Engineer: The target is ATP synthase subunit delta from Hyphomicrobiales.

Target sequence: MATSSSPVSGVAERYAQSLFELARDEGSLETVERELVQFQSLIEENADFRRLVESPAFSSDVQLQAIDAIVAATGPTPLVGNFLKVVAGNRRLFALPAIVRGFREMAAAHRGEVEAEVVSAHPLTDEQRRELADALGNYTHKSVTMRESVDPSLLGGLVVRIGSRQVDTSLRTKLSSLKLALKEVG

Starting minibinder: SEAMMRRENKESLEDLEEIIEMLKEKMKKEGIDSKEIKRKLREYAREVKALQRKLAAGGNLAIIQIGISLTLNKLIELWKELFRKIQVHARKNQ

The two are predicted to dock like this:
């Protein structure tokens, strides 16, 4: 069962944070990220592996045995290999795609990079893309990589997420509150 | 409606200009002299003017709205920073 809800995100973030801290402390962030990307590609390209990761029908013992075999075959660093076994042993293998995404966000932030997800009703023109990238770069003071997608059901607006946070376009209340705070005597 | 969004963006940008001036006046009234806050106010004033020029030139209204939101977030954080300095300054003047 695939879901984008908060409960899966919270579990995935805790695992990603733990792996990030260990990889940072070992100085292996780049290696660990590369290896996680490889496993993410395996999920995307191999239906049997994707089913193993995502299906609730497999026992944790079966998942762990399969992970043991895959680790032996691919030969990742011990940190990644041991991490995958822990995730499988704790019955959290279904969260692996979210864990990989969370780790990559943390690693990018550590490098002074940030990813922005942009959803629009129509593909952005080159001019529009440049304008938005400039605004996000000025806001974050970081190197921004935009991940663009099109959702025709949007009615002319934009949805922008910076890292894990969505840009709030409910401006009137925030403007009024700030002006009131500034007008107070004292 | 496109005309309504254009009007709302214009009004929001005018509000951002007003907020920037109010922040400058608050600093002066409270006797706060911070080079970093002054630098940020100049930067954000330039951002507001750039967004106003894009609006006048017929730029994409949704993208301009995102820019307004981002600048407002920066001004909110700058107000929080100024408020902290005001409180510290008030204690020293007691």
């Amino acid at each position: 069962m695939a879901t984008s809800s908060s409960p899966v995100s919270g579990v995935a973030e805790r695992y990603a944070q733990s792996l990030f801290e260990l990889a940072r402390d070992e100085g292996s962030l780049e290696t660990v990220e590369r290896e996680l990307v490889q496993f993410q590609s395996l999920i995307e390209e191999n239906a049997d592996f994707r089913r193993l990761v995502e299906s609730p029908a497999f026992s944790s013992d079966v998942q762990l045995q399969a992970i043991d075999a895959i680790v032996a075959a691919t030969g990742p660093t011990p940190l990644v290999g041991n991490f995958l076994k822990v995730v499988a042993g704790n019955r959290r293998l279904f969260a692996l795609p979210a864990i990989v995404r969370g780790f990559r966000e943390m690693a990018a932030a550590h490098r002074g990079e940030v990813e922005a997800e942009v959803v629009s009703a129509h593909p952005l023109t080159d001019e529009q893309r440049r304008e938005l990238a400039d605004a996000l770069g000025n806001y974050t003071h970081k190197s921004v990589t935009m991940r663009e997608s099109v959702d025709p059901s949007l009615l002319g607006g934009l949805v922008v997420r910076i890292g894990s946070r969505q840009v709030d376009t409910s401006l009137r209340t925030k403007l009024s509150s700030l002006k009131l705070a500034l007008k107070e005597v004292g | 409606s496109e005309a309504m969004m254009r009007r709302e963006n214009k009004e929001s940008l005018e509000d951002l200009e007003e907020i920037i001036e109010m922040l400058k006046e608050k600093m002066k009234k409270e006797g706060i002299d911070s080079k970093e806050i002054k630098r940020k106010l100049r930067e954000y004033a330039r951002e507001v003017k750039a967004l106003q020029r894009k609006l006048a030139a017929g730029g994409n209204l949704a993208i301009i709205q995102i820019g307004i939101s981002l600048t407002l977030n920066k001004l909110i954080e700058l107000w929080k920073e100024l408020f902290r300095k005001i409180q510290v300054h008030a204690r020293k003047n007691q």

Analyst: Every structure and every effect on binding here comes from computation, not from experiment.

Engineer: The starting binder is our reference. In its first helix, D15 touches target L175 and pairs with target K179; in its third, S69 hydrogen-bonds to the backbone of target D168. How would D to A at position 15 and S to Y at position 69 change engagement?

Analyst: They weaken predicted engagement, and no reliable pose emerges. Alanine cannot form the salt bridge and tyrosine may crowd the target backbone, so either could be responsible.

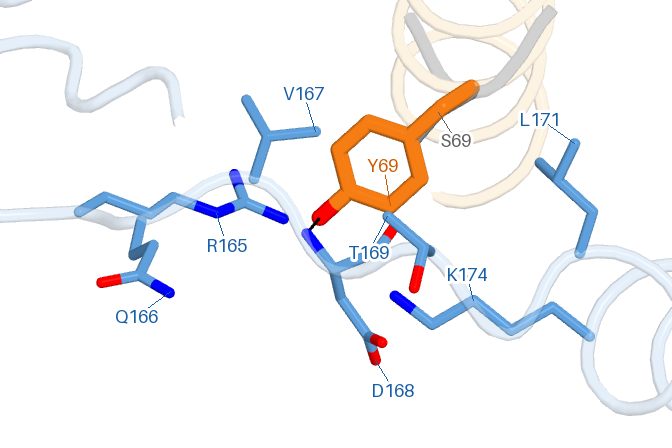
S to Y at position 69, with the old side chain gray, the new one orange and target residues, including D168, blue. These views use one predicted model apiece and draw its polar contacts as dashes; the description keeps to bonds found in a majority of the models.

Engineer: Binder A62 rests against target loop residues G157 and L158. Would A to E at position 62, with S to Q at position 69, mature affinity?

Analyst: No, predicted affinity erodes. The binder's placement is uncertain; perhaps these sites against the target's loops lack room for longer side chains.

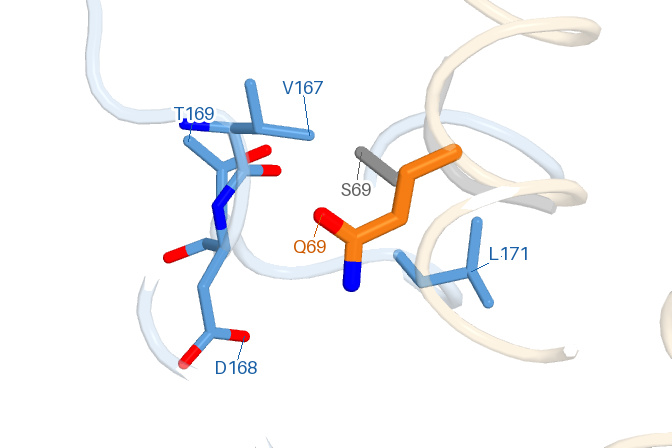
S to Q at position 69, near target D168 and T169.

Engineer: Binder L70 contacts target A135, Y139 and V167, while L72 meets target K174 and L175. What do L to V at position 70 and L to F at position 72 do to binding strength?

Analyst: Computed strength drops sharply, with no dependable pose. Valine is shorter and less suited to helices, which may matter, but its effect cannot be separated from phenylalanine's.

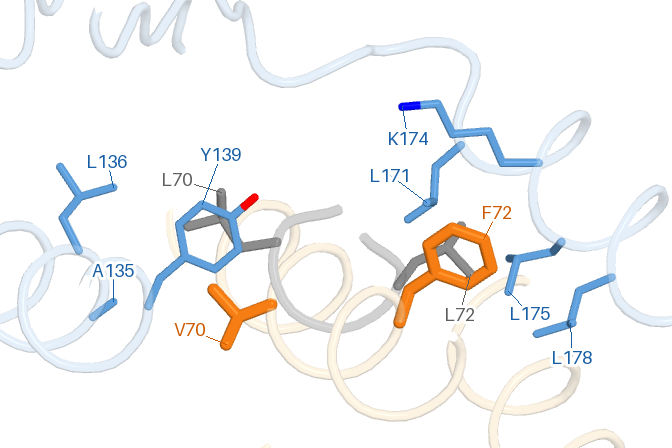
L to V at position 70 and L to F at position 72, near target Y139 and L175.

Engineer: Binder N73 touches target Y139 and hydrogen-bonds to target K174. How would N to E at position 73, plus A to D at position 62, affect engagement?

Analyst: Modelled engagement weakens, and the complex is poorly defined. Either new carboxylate could be costly to shield from water.

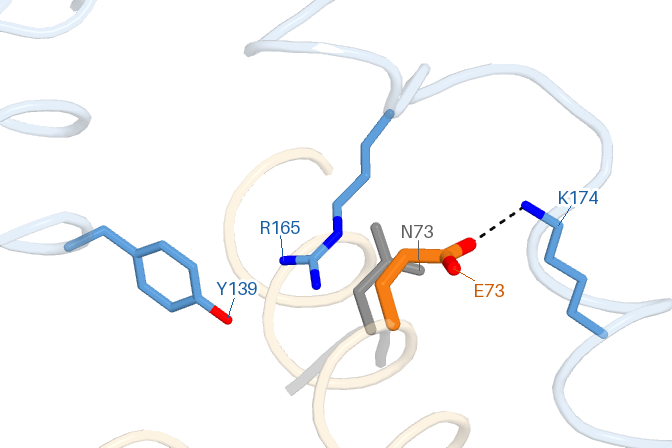
N to E at position 73, near target Y139 and K174.

Engineer: F83, in the binder's third helix, has no consistent target contact. Is F to R at position 83 affinity-maturing?

Analyst: Yes, predicted affinity rises, and this candidate becomes the reference. Arginine finds no lasting partner either, and binder I63 loses contact with target L158, so the contacts don't explain the gain.

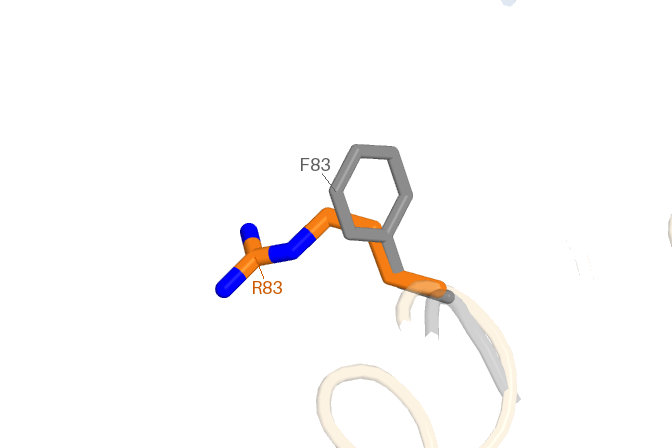
F to R at position 83, with no target residue close enough to draw.

Engineer: What is the impact of A to D at position 62 alone, where alanine meets target G157 and L158?

Analyst: Expected binding strength falls steeply. No trustworthy pose results, but this snug spot probably tolerates added bulk or negative charge poorly.

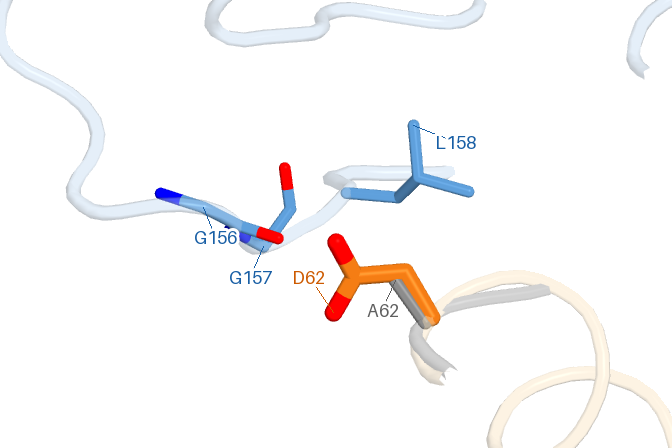
A to D at position 62, overlaid on the earlier pose beside target G157 and L158.

Engineer: Binder I63 lies against target Q128 and E131, and K74 against target Y139. How would I to E at position 63 and K to E at position 74 change engagement?

Analyst: They greatly weaken predicted engagement, leaving the pose unresolved. Repulsion between binder E63 and target E131 is one possible contributor.

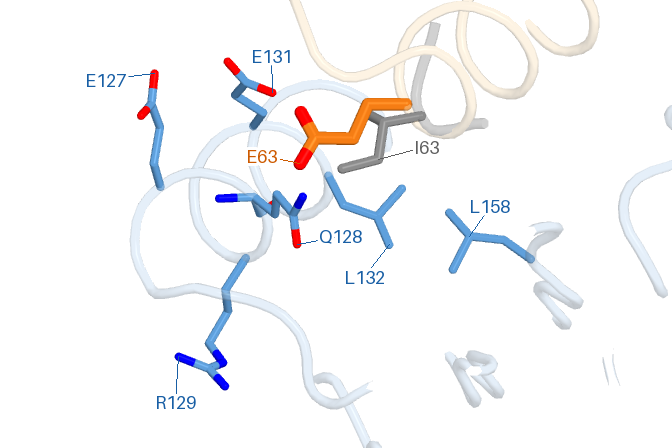
I to E at position 63, overlaid on the earlier pose near target Q128 and E131.

Engineer: Binder S12 grazes target L171 and L175. Would S to E at position 12 mature affinity, alongside S to Y at position 69 and N to Q at position 73, which replace the hydrogen-bond partners of target D168 and K174?

Analyst: No, computed affinity erodes severely, without a credible pose. Crowding by tyrosine is again plausible, though any of the three could contribute.

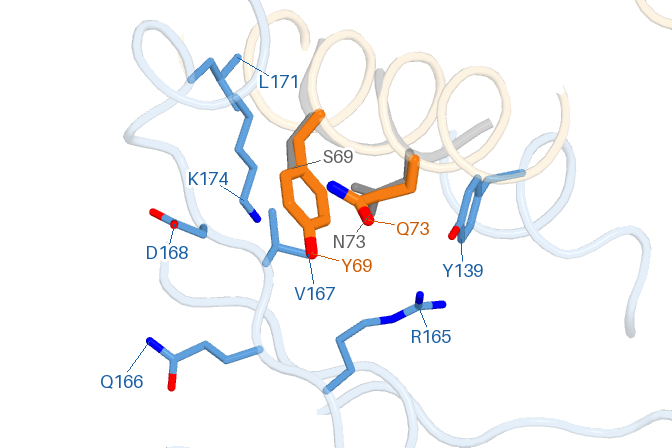
S to Y at position 69 and N to Q at position 73, near target D168 and K174.

Engineer: Binder I66 nestles among target L132, L158, V160 and V167. What do I to L at position 66 and S to T at position 69 do to binding strength?

Analyst: Predicted strength decreases. Binder L66 keeps only target V160, and T69 touches target L171 but lacks serine's backbone hydrogen bond. Binder N60 and Q65 also lose contacts. Exact shape seems to matter even with similar chemistry.

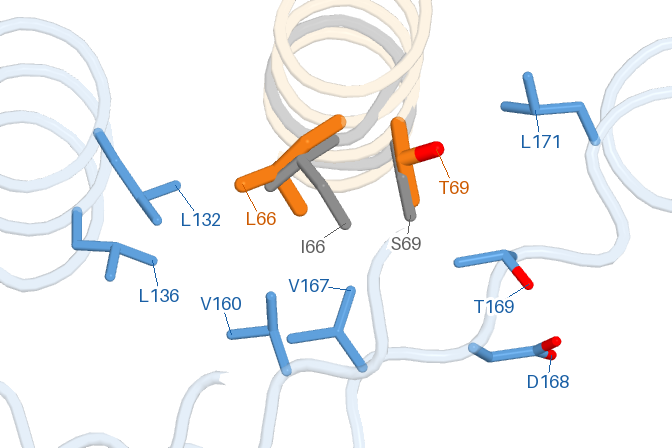
I to L at position 66 and S to T at position 69, near target V160 and D168.

Engineer: How would S to F at position 12 alter engagement, given serine's light touch on target L171 and L175?

Analyst: Modelled engagement weakens. Phenylalanine contacts target L171, R172 and L175, binder E8 pairs with target R172, and binder Q65 shifts from target T169 to L171. The added contacts don't account for the decline.

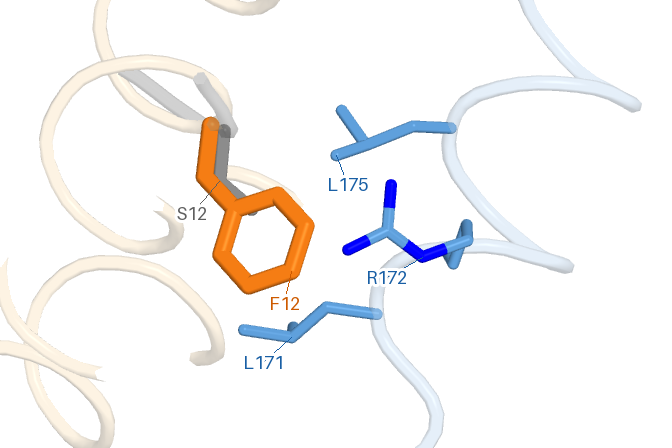
S to F at position 12, near target L171, R172 and L175.

Engineer: Binder Q65 leans on target T169. Would Q to R at position 65 mature affinity?

Analyst: No, predicted affinity erodes sharply. With no reliable placement of the binder, the cause is unclear.

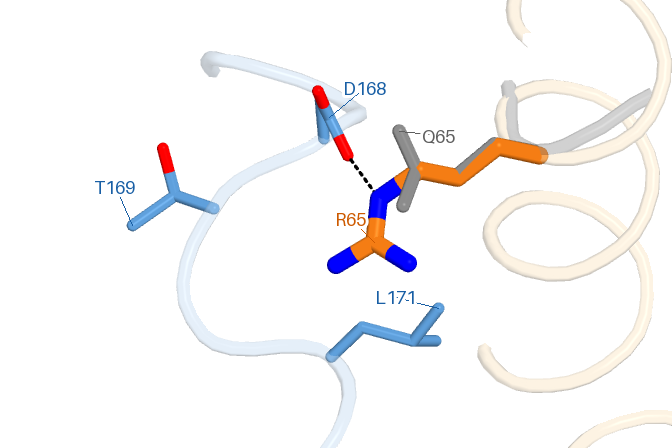
Q to R at position 65, near target D168 and T169.

Engineer: Binder G67, in the third helix, has no stable target contact. What is the impact of G to M at position 67 together with Q to R at position 65?

Analyst: Computed binding strength increases, and both enter the reference. Binder M67 reaches target E131 and A135, while R65 pairs with target D168 and touches L171. Binder K54 gains a salt bridge to target E131. Since arginine alone fares badly, methionine makes the difference in this pairing, perhaps by adding packing and steadying the helix.

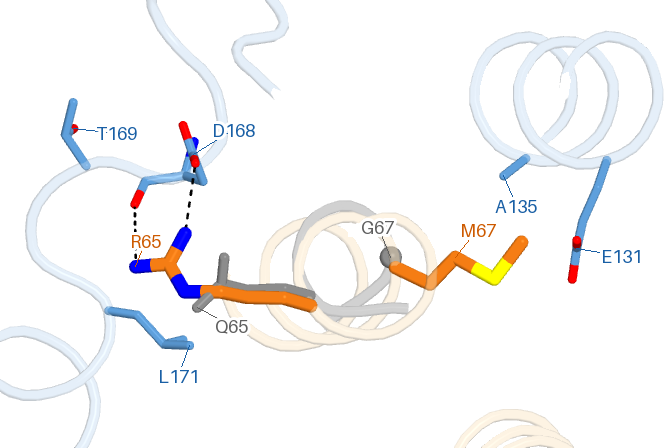
Q to R at position 65 and G to M at position 67, near target D168, E131 and A135.

Engineer: Binder K26 skims target L182, V185 and G186, R65 pairs with target D168, and L72 meets target K174 and L175. How would K to I at position 26, R to L at position 65 and L to Y at position 72 change engagement?

Analyst: They strengthen predicted engagement, and all three carry forward. Binder I26 settles against target L182 and V185, L65 trades the salt bridge for contact with target T169, and Y72 spans target L171, K174, L175 and L178. Broader nonpolar coverage of that target helix probably helps, though no single substitution can be credited.

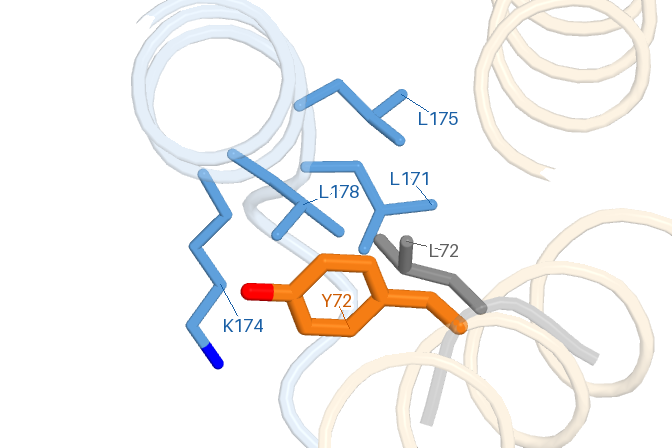
L to Y at position 72, near target L171, K174, L175 and L178.

Engineer: Binder I19 contacts target L178, K179 and L182, and binder loop residue N60 brushes target Q128. Are I to M at position 19 and N to L at position 60 affinity-maturing?

Analyst: No, expected affinity erodes. Binder M19 adds target L175 and L60 rests on target Q128, but binder M22 loses target K179 and I63 loses target E131. Disturbed neighboring packing may outweigh the gains.

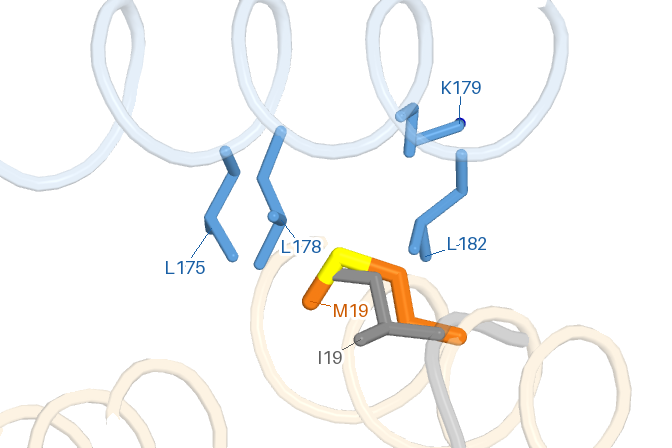
I to M at position 19, near target L175, L178 and L182.

Engineer: K54, in the binder's second helix, forms a salt bridge with target E131. What does K to E at position 54 do to binding strength?

Analyst: Predicted strength plunges, and the pose becomes uncertain. Reversing the charge likely turns attraction into repulsion.

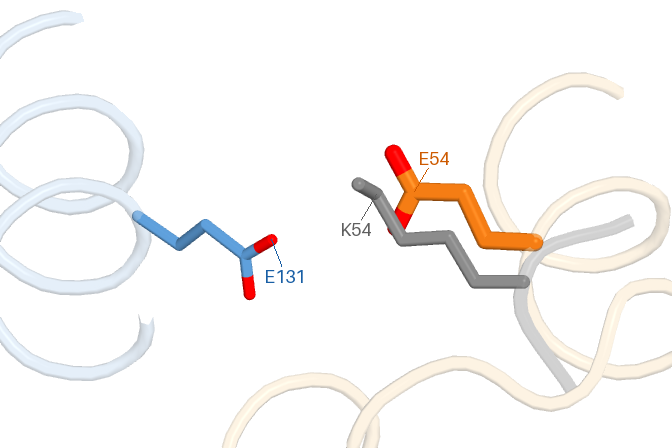
K to E at position 54, near target E131.

Engineer: Binder I63 touches target Q128, E131 and L158; M67, target E131 and A135; and L70, target Y139 and V167. How would I to H at position 63, M to I at position 67 and L to K at position 70 affect engagement?

Analyst: Computed engagement is far weaker, with no convincing pose. Lysine may bring charge into a nonpolar patch, although the other substitutions could also disrupt packing.

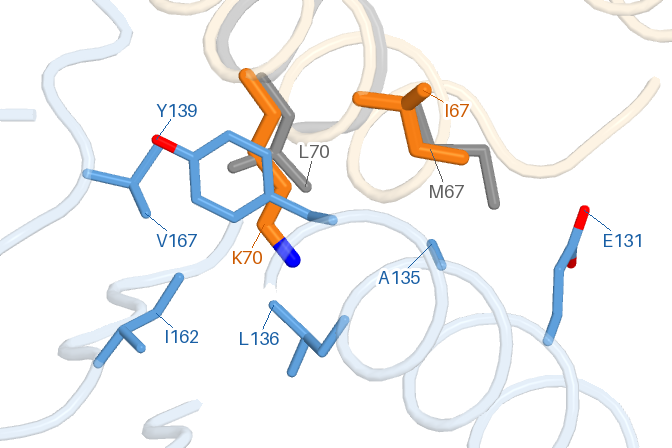
M to I at position 67 and L to K at position 70, overlaid on the earlier pose near target A135, Y139 and V167.

Engineer: Would K to E at position 74 alone, where lysine lies against target Y139, mature affinity?

Analyst: No, modelled affinity declines. Glutamate still touches target Y139, so the contacts offer no clear reason.

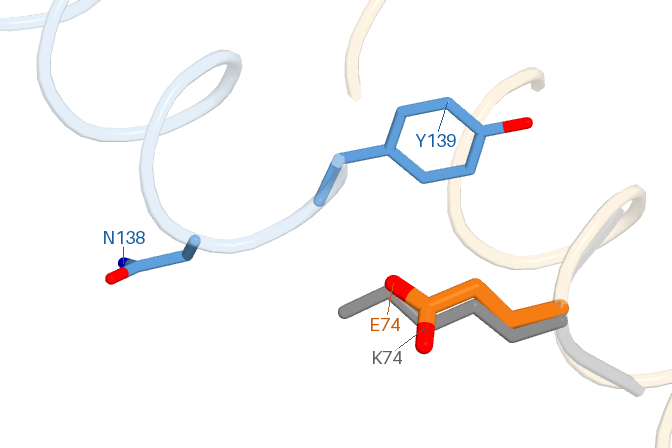
K to E at position 74, near target N138 and Y139.

Engineer: Binder D15 meets target L175 and K179, E47 in the second helix has no regular target partner, and M67 meets target E131 and A135. What is the impact of D to T at position 15, E to M at position 47 and M to Q at position 67?

Analyst: Predicted binding strength is about the same, so the reference stays. Binder T15 keeps target L175 without the salt bridge, M47 remains unengaged, and Q67 keeps target A135. A new hydrogen bond from binder K74 to the backbone of target Y139 may offset the losses.

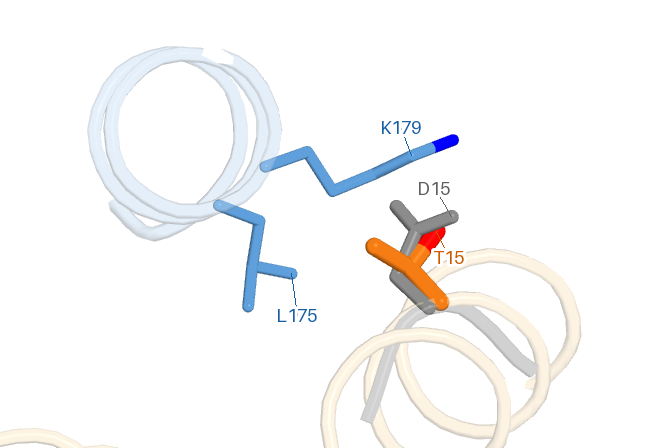
D to T at position 15, near target L175 and K179.

Engineer: Which design ranks best overall?

Analyst: The candidate carrying I26, L65, M67, Y72 and R83, which is predicted to bind far better than the start.

Its sequence: SEAMMRRENKESLEDLEEIIEMLKEIMKKEGIDSKEIKRKLREYAREVKALQRKLAAGGNLAIILIMISLTYNKLIELWKELRRKIQVHARKNQ

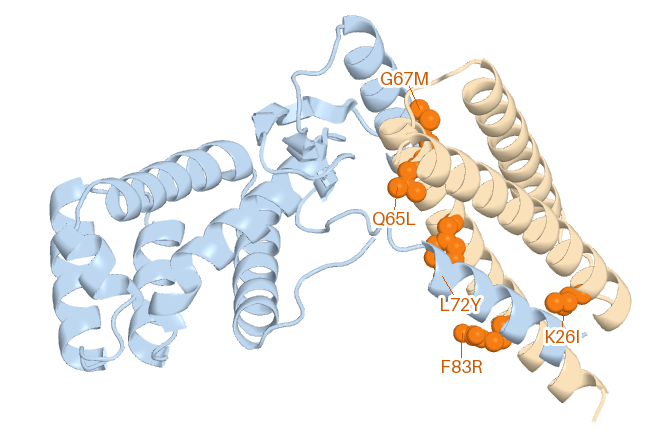
The whole final complex, with the target pale blue, the binder pale orange and side chains that differ from the start as orange spheres.

Engineer: What does this target want from a binder?

Analyst: The predictions favor broad nonpolar coverage of the target helix from L171 to V185, supplied by binder L16, I19, M22, L23, I26, I68, I76 and the aromatic Y72 and W79. Binder I63, I66 and L70 cover the adjoining surface around target L158, V160 and Y139. Position 67 seems to benefit from a side chain reaching target A135, with methionine favored over glycine and glutamine tolerated in combination.

They also favor small residues against the target's loops: alanine at 62, and serine at 69 for its backbone hydrogen bond. Lysine suits position 54, opposite target E131, whereas the salt bridge from binder D15 appears more dispensable.

They argue against acidic residues at 54, 62 and 74, and phenylalanine at 12. Less certainly, since those substitutions come in combinations, they discourage enlarging residue 69 or putting charge at 63 or 70. Arginine at 65 depends on its neighbors, and arginine at 83 is favored for reasons the contacts don't reveal.